Target, a HEAT repeat domain-containing protein from Pseudomonadota: MSPVNVDEWLNEILSRDAMTFEEAYWGERPPANEAVPRILQALTAPLDSYTRGKLIELLGECEDLSVLHVLEKELLSPDESMQFWASLSIDALNSLAPWQKSST
Starting binder, a nanobody (VHH): QVQLQESGGGLVQAGGSLRLSCAASGNVSDKMEFGWYRQAPGKEREFVAGIHKDFTAYADSVKGRFTISRDNAKNTVYLQMNSLKPEDTAVYYCAARVGPSAPAYWGQGTQVTVSS

Predicted complex (target, then binder):
């Protein structure tokens, strides 16, 4: 199977348009080992609260417990909105949410 | 299946307040994440506020003016909008997500118009 292009997928994930985001989120994703480093890199740049939050939410589905320390830091954020996104992400991690949402 | 019905939109003067309601029906649970989004003509649909458990989130443009809340007994989510500005004019949509395996459910929207 051909993997989804990480750059194109990430552009849709970073969209301020919620409908564009939903299509990327629920569609086929690139492999987590390609996507997660790019998500972590994107989190080092200035982002609006919503876009940053969606990246945090995706980390909870990467099937890799090493991101837990990132999520726990966000639970301590002075930005209460980041606490919201981190809470969703931790719930996904605890519920064993899969990285891919549909078969390819 | 979950159905969402927004209400409470209308015309209001700048500086005024409105309260939107989103009545949820069907297979509703207290674990659902709810959100409010808005779309002005010619613009993208943008996040406004979200609620999950005791956590809430707001878009930067509405922090301090809008408050999301939930009444579990009525399966209803509210958006209290204070200090309204003409830039808040949009169709407001309620959205719900049951979990990572389910698509988001959307209401049909309610119009909010803020006159200067």
């Amino acid at each position: 199977m051909s993997p989804v292009n990480v750059d194109e997928w990430l552009n849709e994930i970073l969209s301020r348009d919620a409908m564009t985001f939903e299509e990327a989120y629920w569609g086929e994703r690139p492999p987590a080992n390609e996507a997660v480093p790019r998500i972590l890199q994107a989190l080092t740049a200035p982002l609006d609260s919503y876009t940053r939050g969606k990246l945090i939410e995706l980390l909870g589905e990467c099937e890799d417990l090493s991101v837990l320390h990132v999520l726990e830091k966000e639970l301590l954020s002075p930005d209460e909105s980041m606490q919201f996104w981190a809470s969703l992400s931790i719930d996904a991690l605890n519920s064993l949410a899969p990285w891919q949402k549909s078969s390819t | 299946q979950v159905q969402l019905q927004e209400s409470g939109g209308g015309l209001v003067q700048a500086g005024g307040s409105l309260r939107l309601s989103c009545a949820a029906s069907g297979n509703v649970s207290d674990k659902m994440e709810f959100g409010w989004y808005r779309q002005a003509p010619g613009k993208e649909r943008e996040f406004v506020a979200g609620i999950h458990k005791d956590f809430t989130a707001y878009a930067d443009s509405v922090k301090g003016r809008f408050t999301i809340s939930r009444d579990n007994a009525k399966n209803t989510v509210y958006l209290q909008m204070n200090s309204l500005k003409p830039e808040d004019t949009a169709v407001y949509y309620c959205a719900a997500r049951v979990g990572p395996s389910a698509p988001a459910y959307w209401g049909q929207g309610t119009q909010v118009t803020v006159s200067s």

Residues are numbered sequentially along each chain as shown, so the nanobody numbers do not follow an antibody scheme. Nothing here has been tested at the bench: the structures and the effects on binding are all computed.

The site on the target is built mostly from helices. Its centre is nonpolar and aromatic, with F84, W85 and L88 close together and S81, Q83 and S87 around them. Acidic residues ring this centre: D17 and D79 in loops, E22, E57 and D91 in helices.

The starting nanobody meets the centre mainly with CDR2. H52 lies against F84 and L88 and hydrogen-bonds to D91, F55 covers Q83, F84 and S87, and A57 sits on S81 and F84. The backbone of Y58 hydrogen-bonds to S81. Basic binder residues answer the acidic rim: K53 pairs with D91, K63 with D79, and R97 in CDR3 with E22 and E57. From the framework, F47 touches Y50 and W85, while R45 reaches D17 and A18 through its backbone. One awkward feature is E33 in CDR1, which rests on F84 and L88 but also places its negative charge near the target's E57.

## Trial 1: H52Y

The change swaps histidine for tyrosine at position 52, in the middle of CDR2. It ranks better than the starting design and becomes the running best. H52 touches F84 and L88 and hydrogen-bonds to D91. Y52 keeps all of that and also lies against S87 and D91. A likely reason is size: tyrosine's larger aromatic ring covers more of this mostly nonpolar patch.

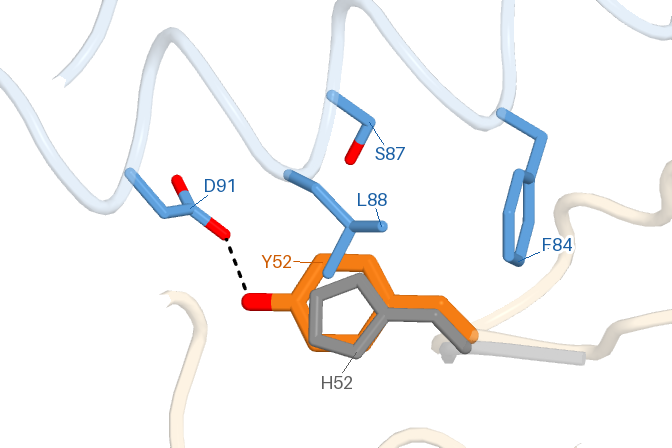
H52Y on the binder, with target residues F84, S87, L88 and D91; the old side chain is gray, the new one orange and the target's residues blue. Here and below, any dashes link polar atoms that lie close in one sampled model; a bond that most other predictions lack is treated as absent in the text.

## Trial 2: Y52V/F55S

Two CDR2 changes come together here, valine for Y52 and serine for F55. The pair scores far below the running best and is dropped. Before the change, Y52 covers F84, S87, L88 and D91 and hydrogen-bonds to D91, while F55 covers L75, Q83, F84 and S87. The model cannot place the variant reliably, so it offers no new contacts to compare. Both aromatic rings are gone, which probably strips the centre of much of its cover, but the trial cannot say which loss matters more.

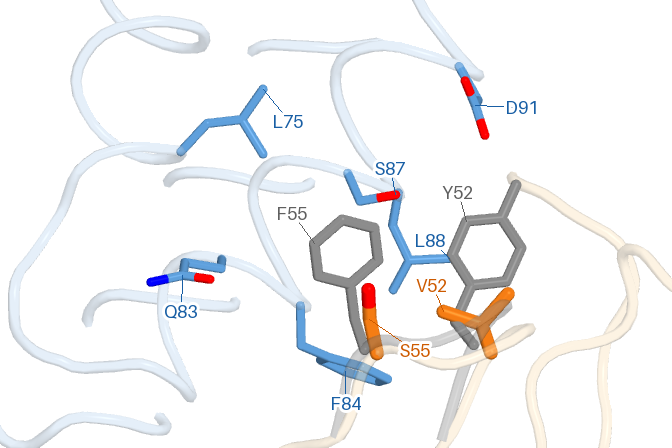
Y52V/F55S laid onto the earlier design's pose, with target residues L75, Q83, F84, S87, L88 and D91.

## Trial 3: A102S/A104F

Both changes fall in CDR3: serine for A102 and phenylalanine for A104. Together they are predicted to strengthen binding, and both are carried forward. The contacts at the two positions do not explain the gain. Residue 102 only grazes the target's W26 before and after, and residue 104 has no lasting contact in either form. The differences appear elsewhere: the side chain of D60 now hydrogen-bonds to the backbone of S49, and S101 hydrogen-bonds to E61. The credit belongs to the pair, since neither change is tried alone.

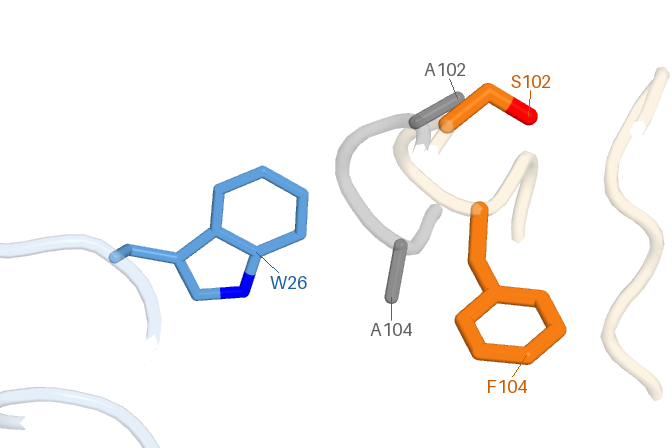
A102S/A104F on the binder, with target residue W26.

## Trial 4: Y52M

Position 52 changes again, this time alone, from tyrosine to methionine. The variant ranks far worse than the running best, and Y52 stays. The model again fails to settle on a dependable placement, so only the old contacts can be described: F84, S87, L88 and D91, with the hydrogen bond to D91. Methionine is nonpolar and fairly long, but it has neither an aromatic ring nor a hydroxyl. The result suggests that greasy bulk alone is a poor substitute for tyrosine here.

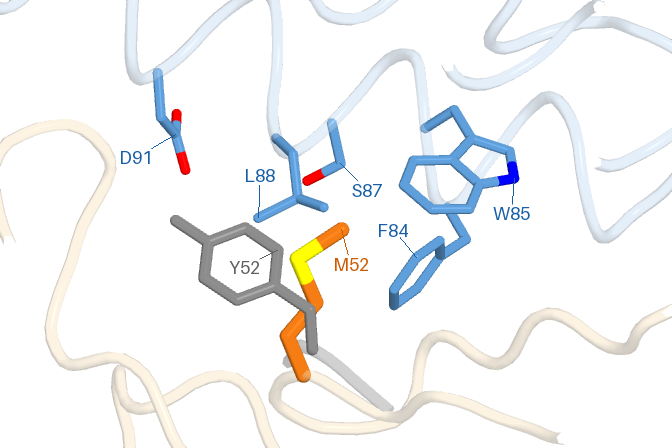
Y52M laid onto the earlier design's pose, with target residues F84, W85, S87, L88 and D91.

## Trial 5: G50Y/F55S

This trial puts tyrosine at G50, at the start of CDR2, and serine at F55. Binding is predicted to weaken greatly, and neither change is kept. G50 has only slight contact with F84, whereas F55 covers L75, Q83, F84 and S87. No trustworthy placement emerges for the variant. Losing the ring at 55 and adding bulk at 50 could each do harm, and the trial does not separate them.

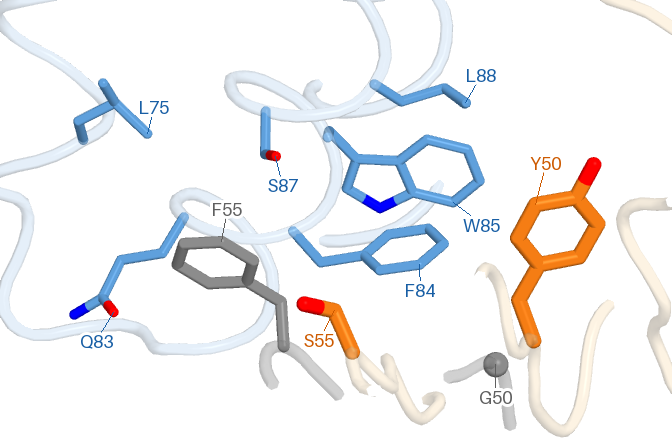
G50Y/F55S on the binder, with target residues L75, Q83, F84, W85, S87 and L88.

## Trial 6: K31S/G99R

One change is in CDR1, serine for K31, and the other in CDR3, arginine for G99. The pair ranks better and becomes the running best. Residue 31 has no lasting contact with the target in either form. R99, by contrast, reaches a region G99 leaves empty: it forms salt bridges with E57 and E61, hydrogen-bonds to Y25 and lies against E57 and L88. The hydrogen bond from S101 to E61 disappears, and P100 moves from A92 to A97. A positive charge facing two acidic residues is a plausible source of the gain, though K31S is never tested apart from it.

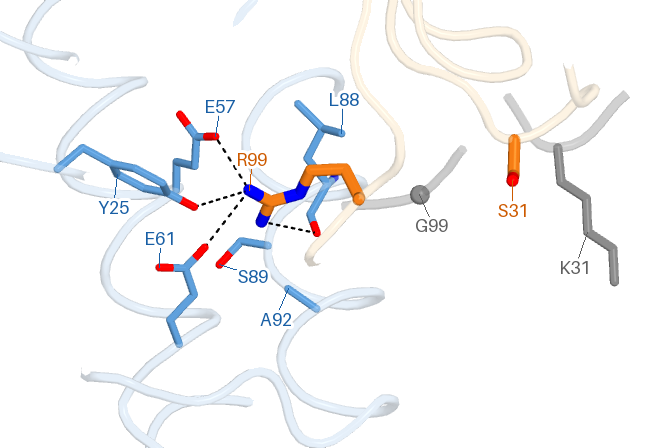
K31S/G99R on the binder, with target residues Y25, E57, E61, L88, S89 and A92.

## Trial 7: A57H

A single change places histidine at A57, late in CDR2. It scores far below the running best and is set aside. H57 still touches S81 and F84, and it adds W85. Around it, however, F47 loses W85, Y52 no longer lies against D91, and the backbone of Y58 gives up its hydrogen bond to S81. The larger side chain probably crowds its neighbours, costing more than its own new contact brings.

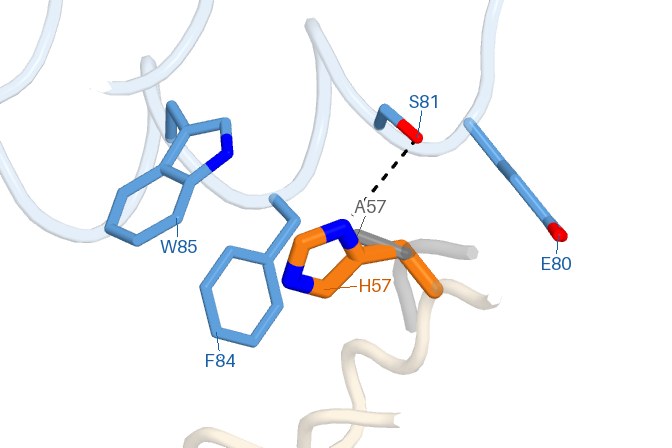
A57H on the binder, with target residues E80, S81, F84 and W85.

## Trial 8: Y52H

This change returns position 52 to histidine, the starting residue, within the improved design. It ranks far worse, so Y52 remains. H52 keeps F84 and L88 but loses S87 and both its contact and its hydrogen bond with D91. In CDR3, R99 loses its hydrogen bond to Y25 and its salt bridge with E57. F55 gains L75, and P100 gains D91 and A92, without making up the difference. The smaller ring probably covers less of the patch, in keeping with the first trial.

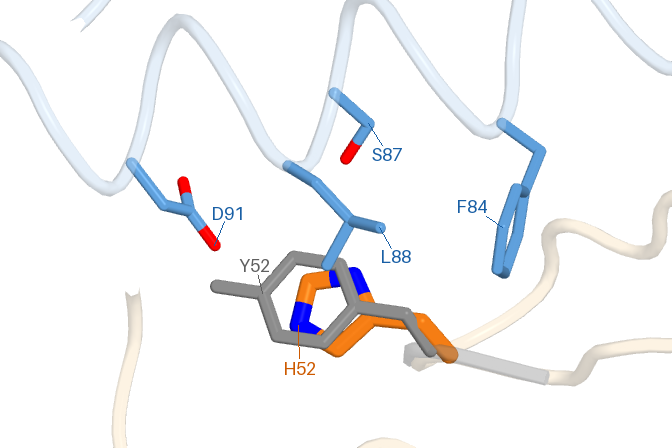
Y52H on the binder, with target residues F84, S87, L88 and D91.

## Trial 9: S29T/F55R

Threonine replaces S29 in CDR1, and arginine replaces F55 in CDR2. The pair is predicted to weaken binding by a large margin, and the running best stands. Residue 29 makes no lasting contact either way. R55 touches the same three residues as F55, namely Q83, F84 and S87, so the list of neighbours alone does not account for the drop. R99 also loses Y25 and its salt bridge with E57. One possible reason is that a charged side chain suits the nonpolar surface around F84 less well than an aromatic ring does.

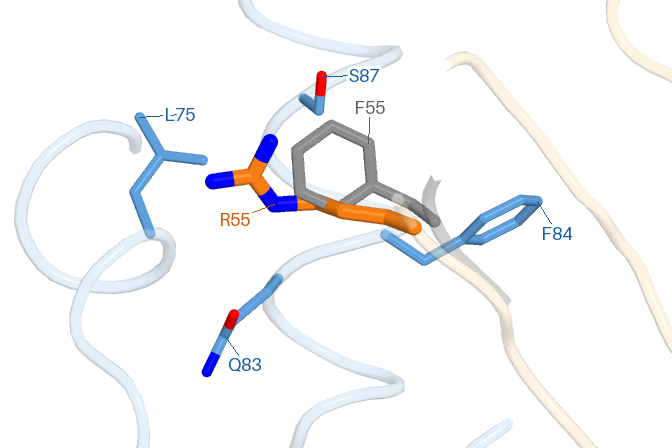
F55R on the binder, with target residues L75, Q83, F84 and S87.

## Trial 10: S29T/F55N

The same CDR1 change, S29T, now comes with asparagine at F55. This version too falls far below the running best and is not kept. N55 touches Q83 and F84 and hydrogen-bonds to S87. Elsewhere, the backbone hydrogen bond from R45 to D17 and the one between R99 and Y25 are lost, while S101 regains E61. Asparagine is smaller and polar, so the new hydrogen bond probably does not repay the lost aromatic surface. S29T again shows no contact of its own.

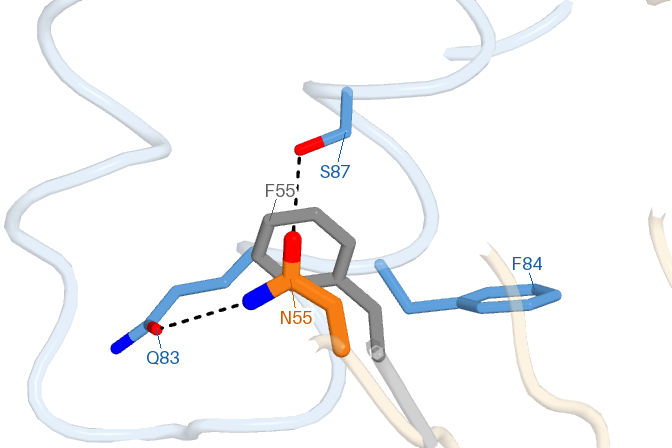
F55N on the binder, with target residues Q83, F84 and S87.

## Trial 11: R99G/F104A

Both changes return CDR3 positions to their starting residues, glycine at 99 and alanine at 104. The double variant ranks worse, and R99 and F104 are retained. G99 reaches nothing, so the salt bridges with E57 and E61, the hydrogen bond to Y25 and the contact with L88 all go. F104, which by now lies against E22, gives way to an alanine that scarcely meets it. The lost charge pairing is a reasonable explanation, but the smaller residue at 104 may contribute as well.

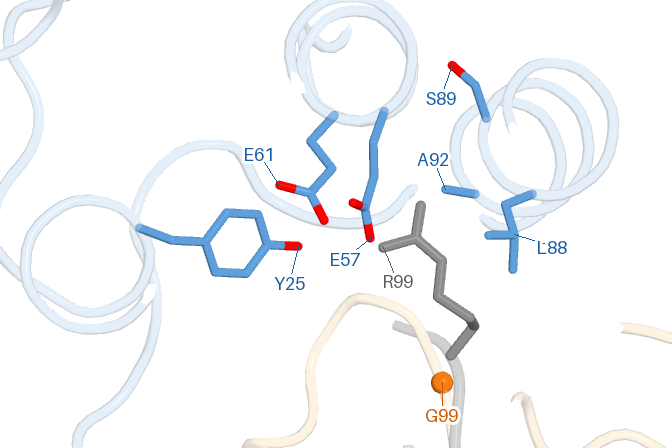
R99G on the binder, with target residues Y25, E57, E61, L88, S89 and A92.

## Trial 12: A57L

Position 57 is tried alone again, now with leucine. It scores far below the running best, and A57 stays. As with histidine, the new side chain keeps S81 and F84 and adds W85, while F47 loses W85 and the Y58 backbone loses S81. Histidine is polar and leucine is not, yet both bring the same losses, which points to size as the likely problem.

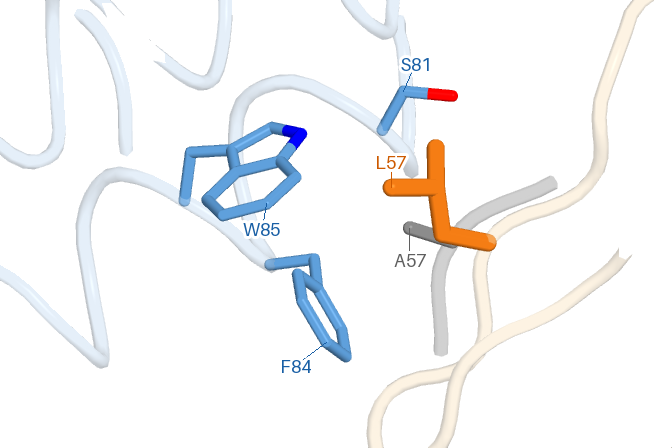
A57L on the binder, with target residues S81, F84 and W85.

## Trial 13: G50V/F55V

Valine goes in at two CDR2 positions, G50 and F55. The pair ranks worse, and neither change is carried forward. V50 gains F84 and W85, but V55 holds only F84, having lost Q83 and S87. E33 moves off L88, and Y52 off S87. D60 and K63 both gain hydrogen bonds to S49, evidently without compensating. The smaller side chain at 55 covers less surface, though its share of the drop cannot be read from this pair.

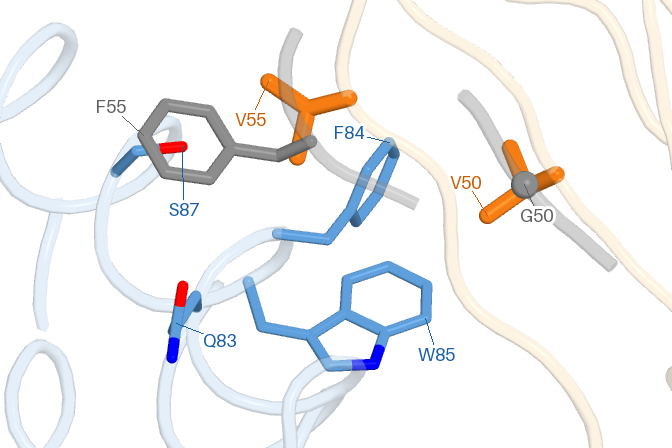
G50V/F55V on the binder, with target residues Q83, F84, W85 and S87.

## Trial 14: G50V

Here valine at G50 stands alone. It is predicted to weaken binding greatly, and G50 is kept. V50 again meets F84 and W85, and D60 and K63 again hydrogen-bond to S49, but E33 loses both F84 and L88. Added bulk at 50 probably displaces neighbouring contacts. Why this single change falls further than the previous pair is not clear from the contacts.

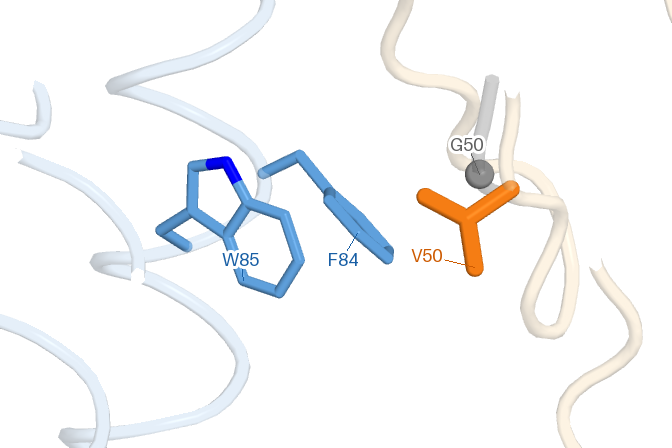
G50V on the binder, with target residues F84 and W85.

## Trial 15: F104I

Isoleucine replaces F104 in CDR3. The variant scores level with the running best, which is left unchanged. Both side chains lie against E22. Position 104 seems to accept either nonpolar residue, so an aromatic ring is probably not essential there.

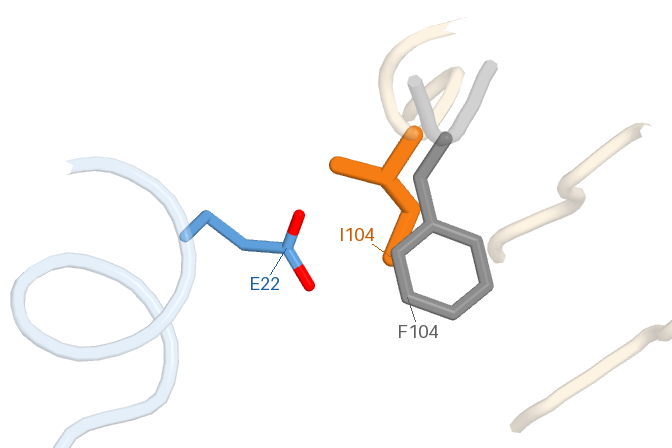
F104I on the binder, with target residue E22.

## Trial 16: K53R/A57F

Two CDR2 changes are combined, arginine for K53 and phenylalanine for A57. The pair ranks far worse and is discarded. K53 forms a salt bridge with D91, but R53 loses it and only brushes L88. F57 trades S81 and F84 for W85. The whole binding pose shifts, and E33 leaves F84 and L88. The bulky ring at 57 may be forcing this movement, but K53R could also play a part.

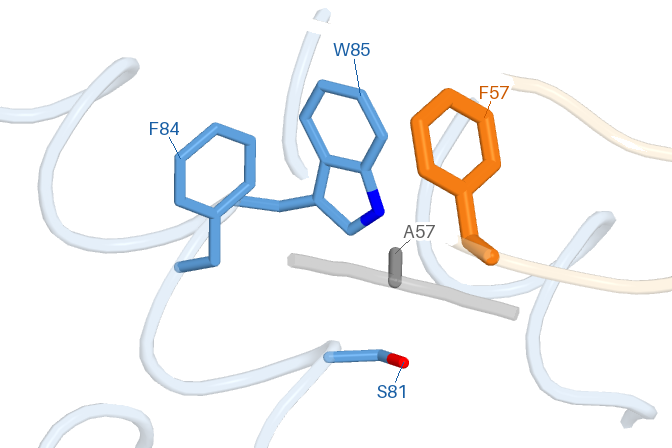
A57F on the binder, with target residues S81, F84 and W85.

## Trial 17: G50V/A57Q

Valine at G50 now comes with glutamine at A57. Together they score below the running best, and neither is kept. The pose shifts again. V50 has no lasting contact this time, while Q57 hydrogen-bonds to S49 and W85 and still touches S81, though not F84. Y37 gains a hydrogen bond to Y50 and E46 a salt bridge with R16, but E33 loses F84 and L88. Two larger side chains in CDR2 probably disturb the original fit more than these new polar contacts help.

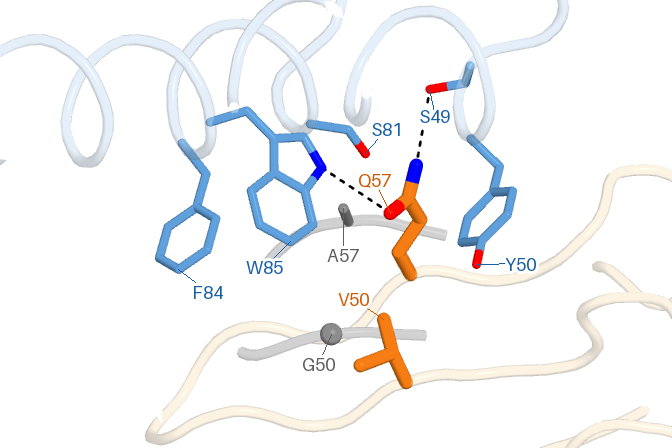
G50V/A57Q on the binder, with target residues S49, Y50, S81, F84 and W85.

## Trial 18: D30P/P100R

Proline replaces D30 in CDR1, and arginine replaces P100 in CDR3. The pair is predicted to strengthen binding and becomes the running best. Residue 30 has no lasting contact before or after. P100 touches A97, and R100 touches A92 instead. A57 gains W85, R99 loses its hydrogen bond to Y25, and D60 now sits near the like-charged D79. These contacts do not clearly explain the gain. One possibility is that the pair makes the binder more positive overall, which should suit a site rich in acidic residues.

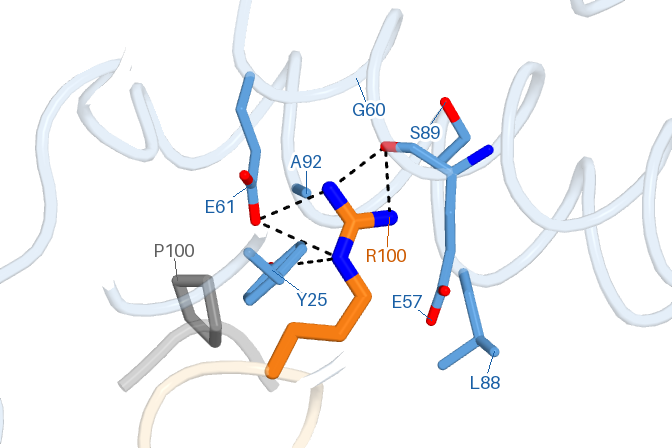
P100R on the binder, with target residues Y25, E57, G60, E61, L88, S89 and A92.

## The best design

The last variant is the best overall. It carries H52Y, A102S, A104F, K31S, G99R, D30P and P100R, and it ranks far better than the starting design, with a confidently modelled interface.

Best design: QVQLQESGGGLVQAGGSLRLSCAASGNVSPSMEFGWYRQAPGKEREFVAGIYKDFTAYADSVKGRFTISRDNAKNTVYLQMNSLKPEDTAVYYCAARVRRSSPFYWGQGTQVTVSS

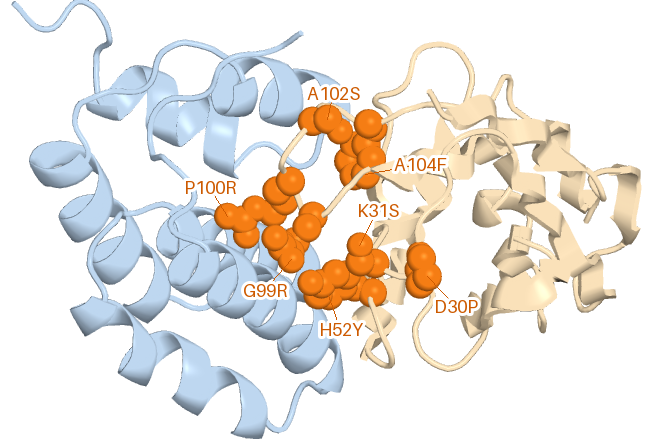
The whole final complex, with the target in pale blue, the binder in pale orange and the side chains that differ from the start as orange spheres.

## What this target wants from a binder

The predictions favor a close-fitting CDR2 over F84 and L88. Position 52 wants tyrosine: histidine and methionine each rank far worse alone, and valine does so alongside F55S. Position 55 appears to want phenylalanine. Serine, arginine, asparagine and valine all rank below it, but always with a second change, so that lesson is less certain.

Positions 50 and 57 want to stay small. Valine at G50, and histidine or leucine at A57, are each predicted to be costly alone, even though they add contacts with W85. The larger residues tried there in pairs also rank below the running best. A new contact is therefore no guarantee of a better design.

Around the centre, the predictions favor positive charge facing the acidic rim. R97 pairs with E22 and E57, K63 with D79, and K53 with D91, although none of these is tested alone. R99 can reach E57 and E61 when it is introduced, but in the final model its clearest contact is with L88. Arginine at 99 and at 100 each arrives with a second change, so their separate value remains open. Position 104 takes phenylalanine or isoleucine equally well, and alanine there is tried only together with the loss of R99.

What to avoid is bulk at 50 or 57, loss of the aromatic ring at 52 and, probably, at 55, and more negative charge near the target's acidic residues. E33 near E57, and D60 near D48 and D79, already carry that last risk in the final model. Neither is varied here, so whether replacing them would help is unknown.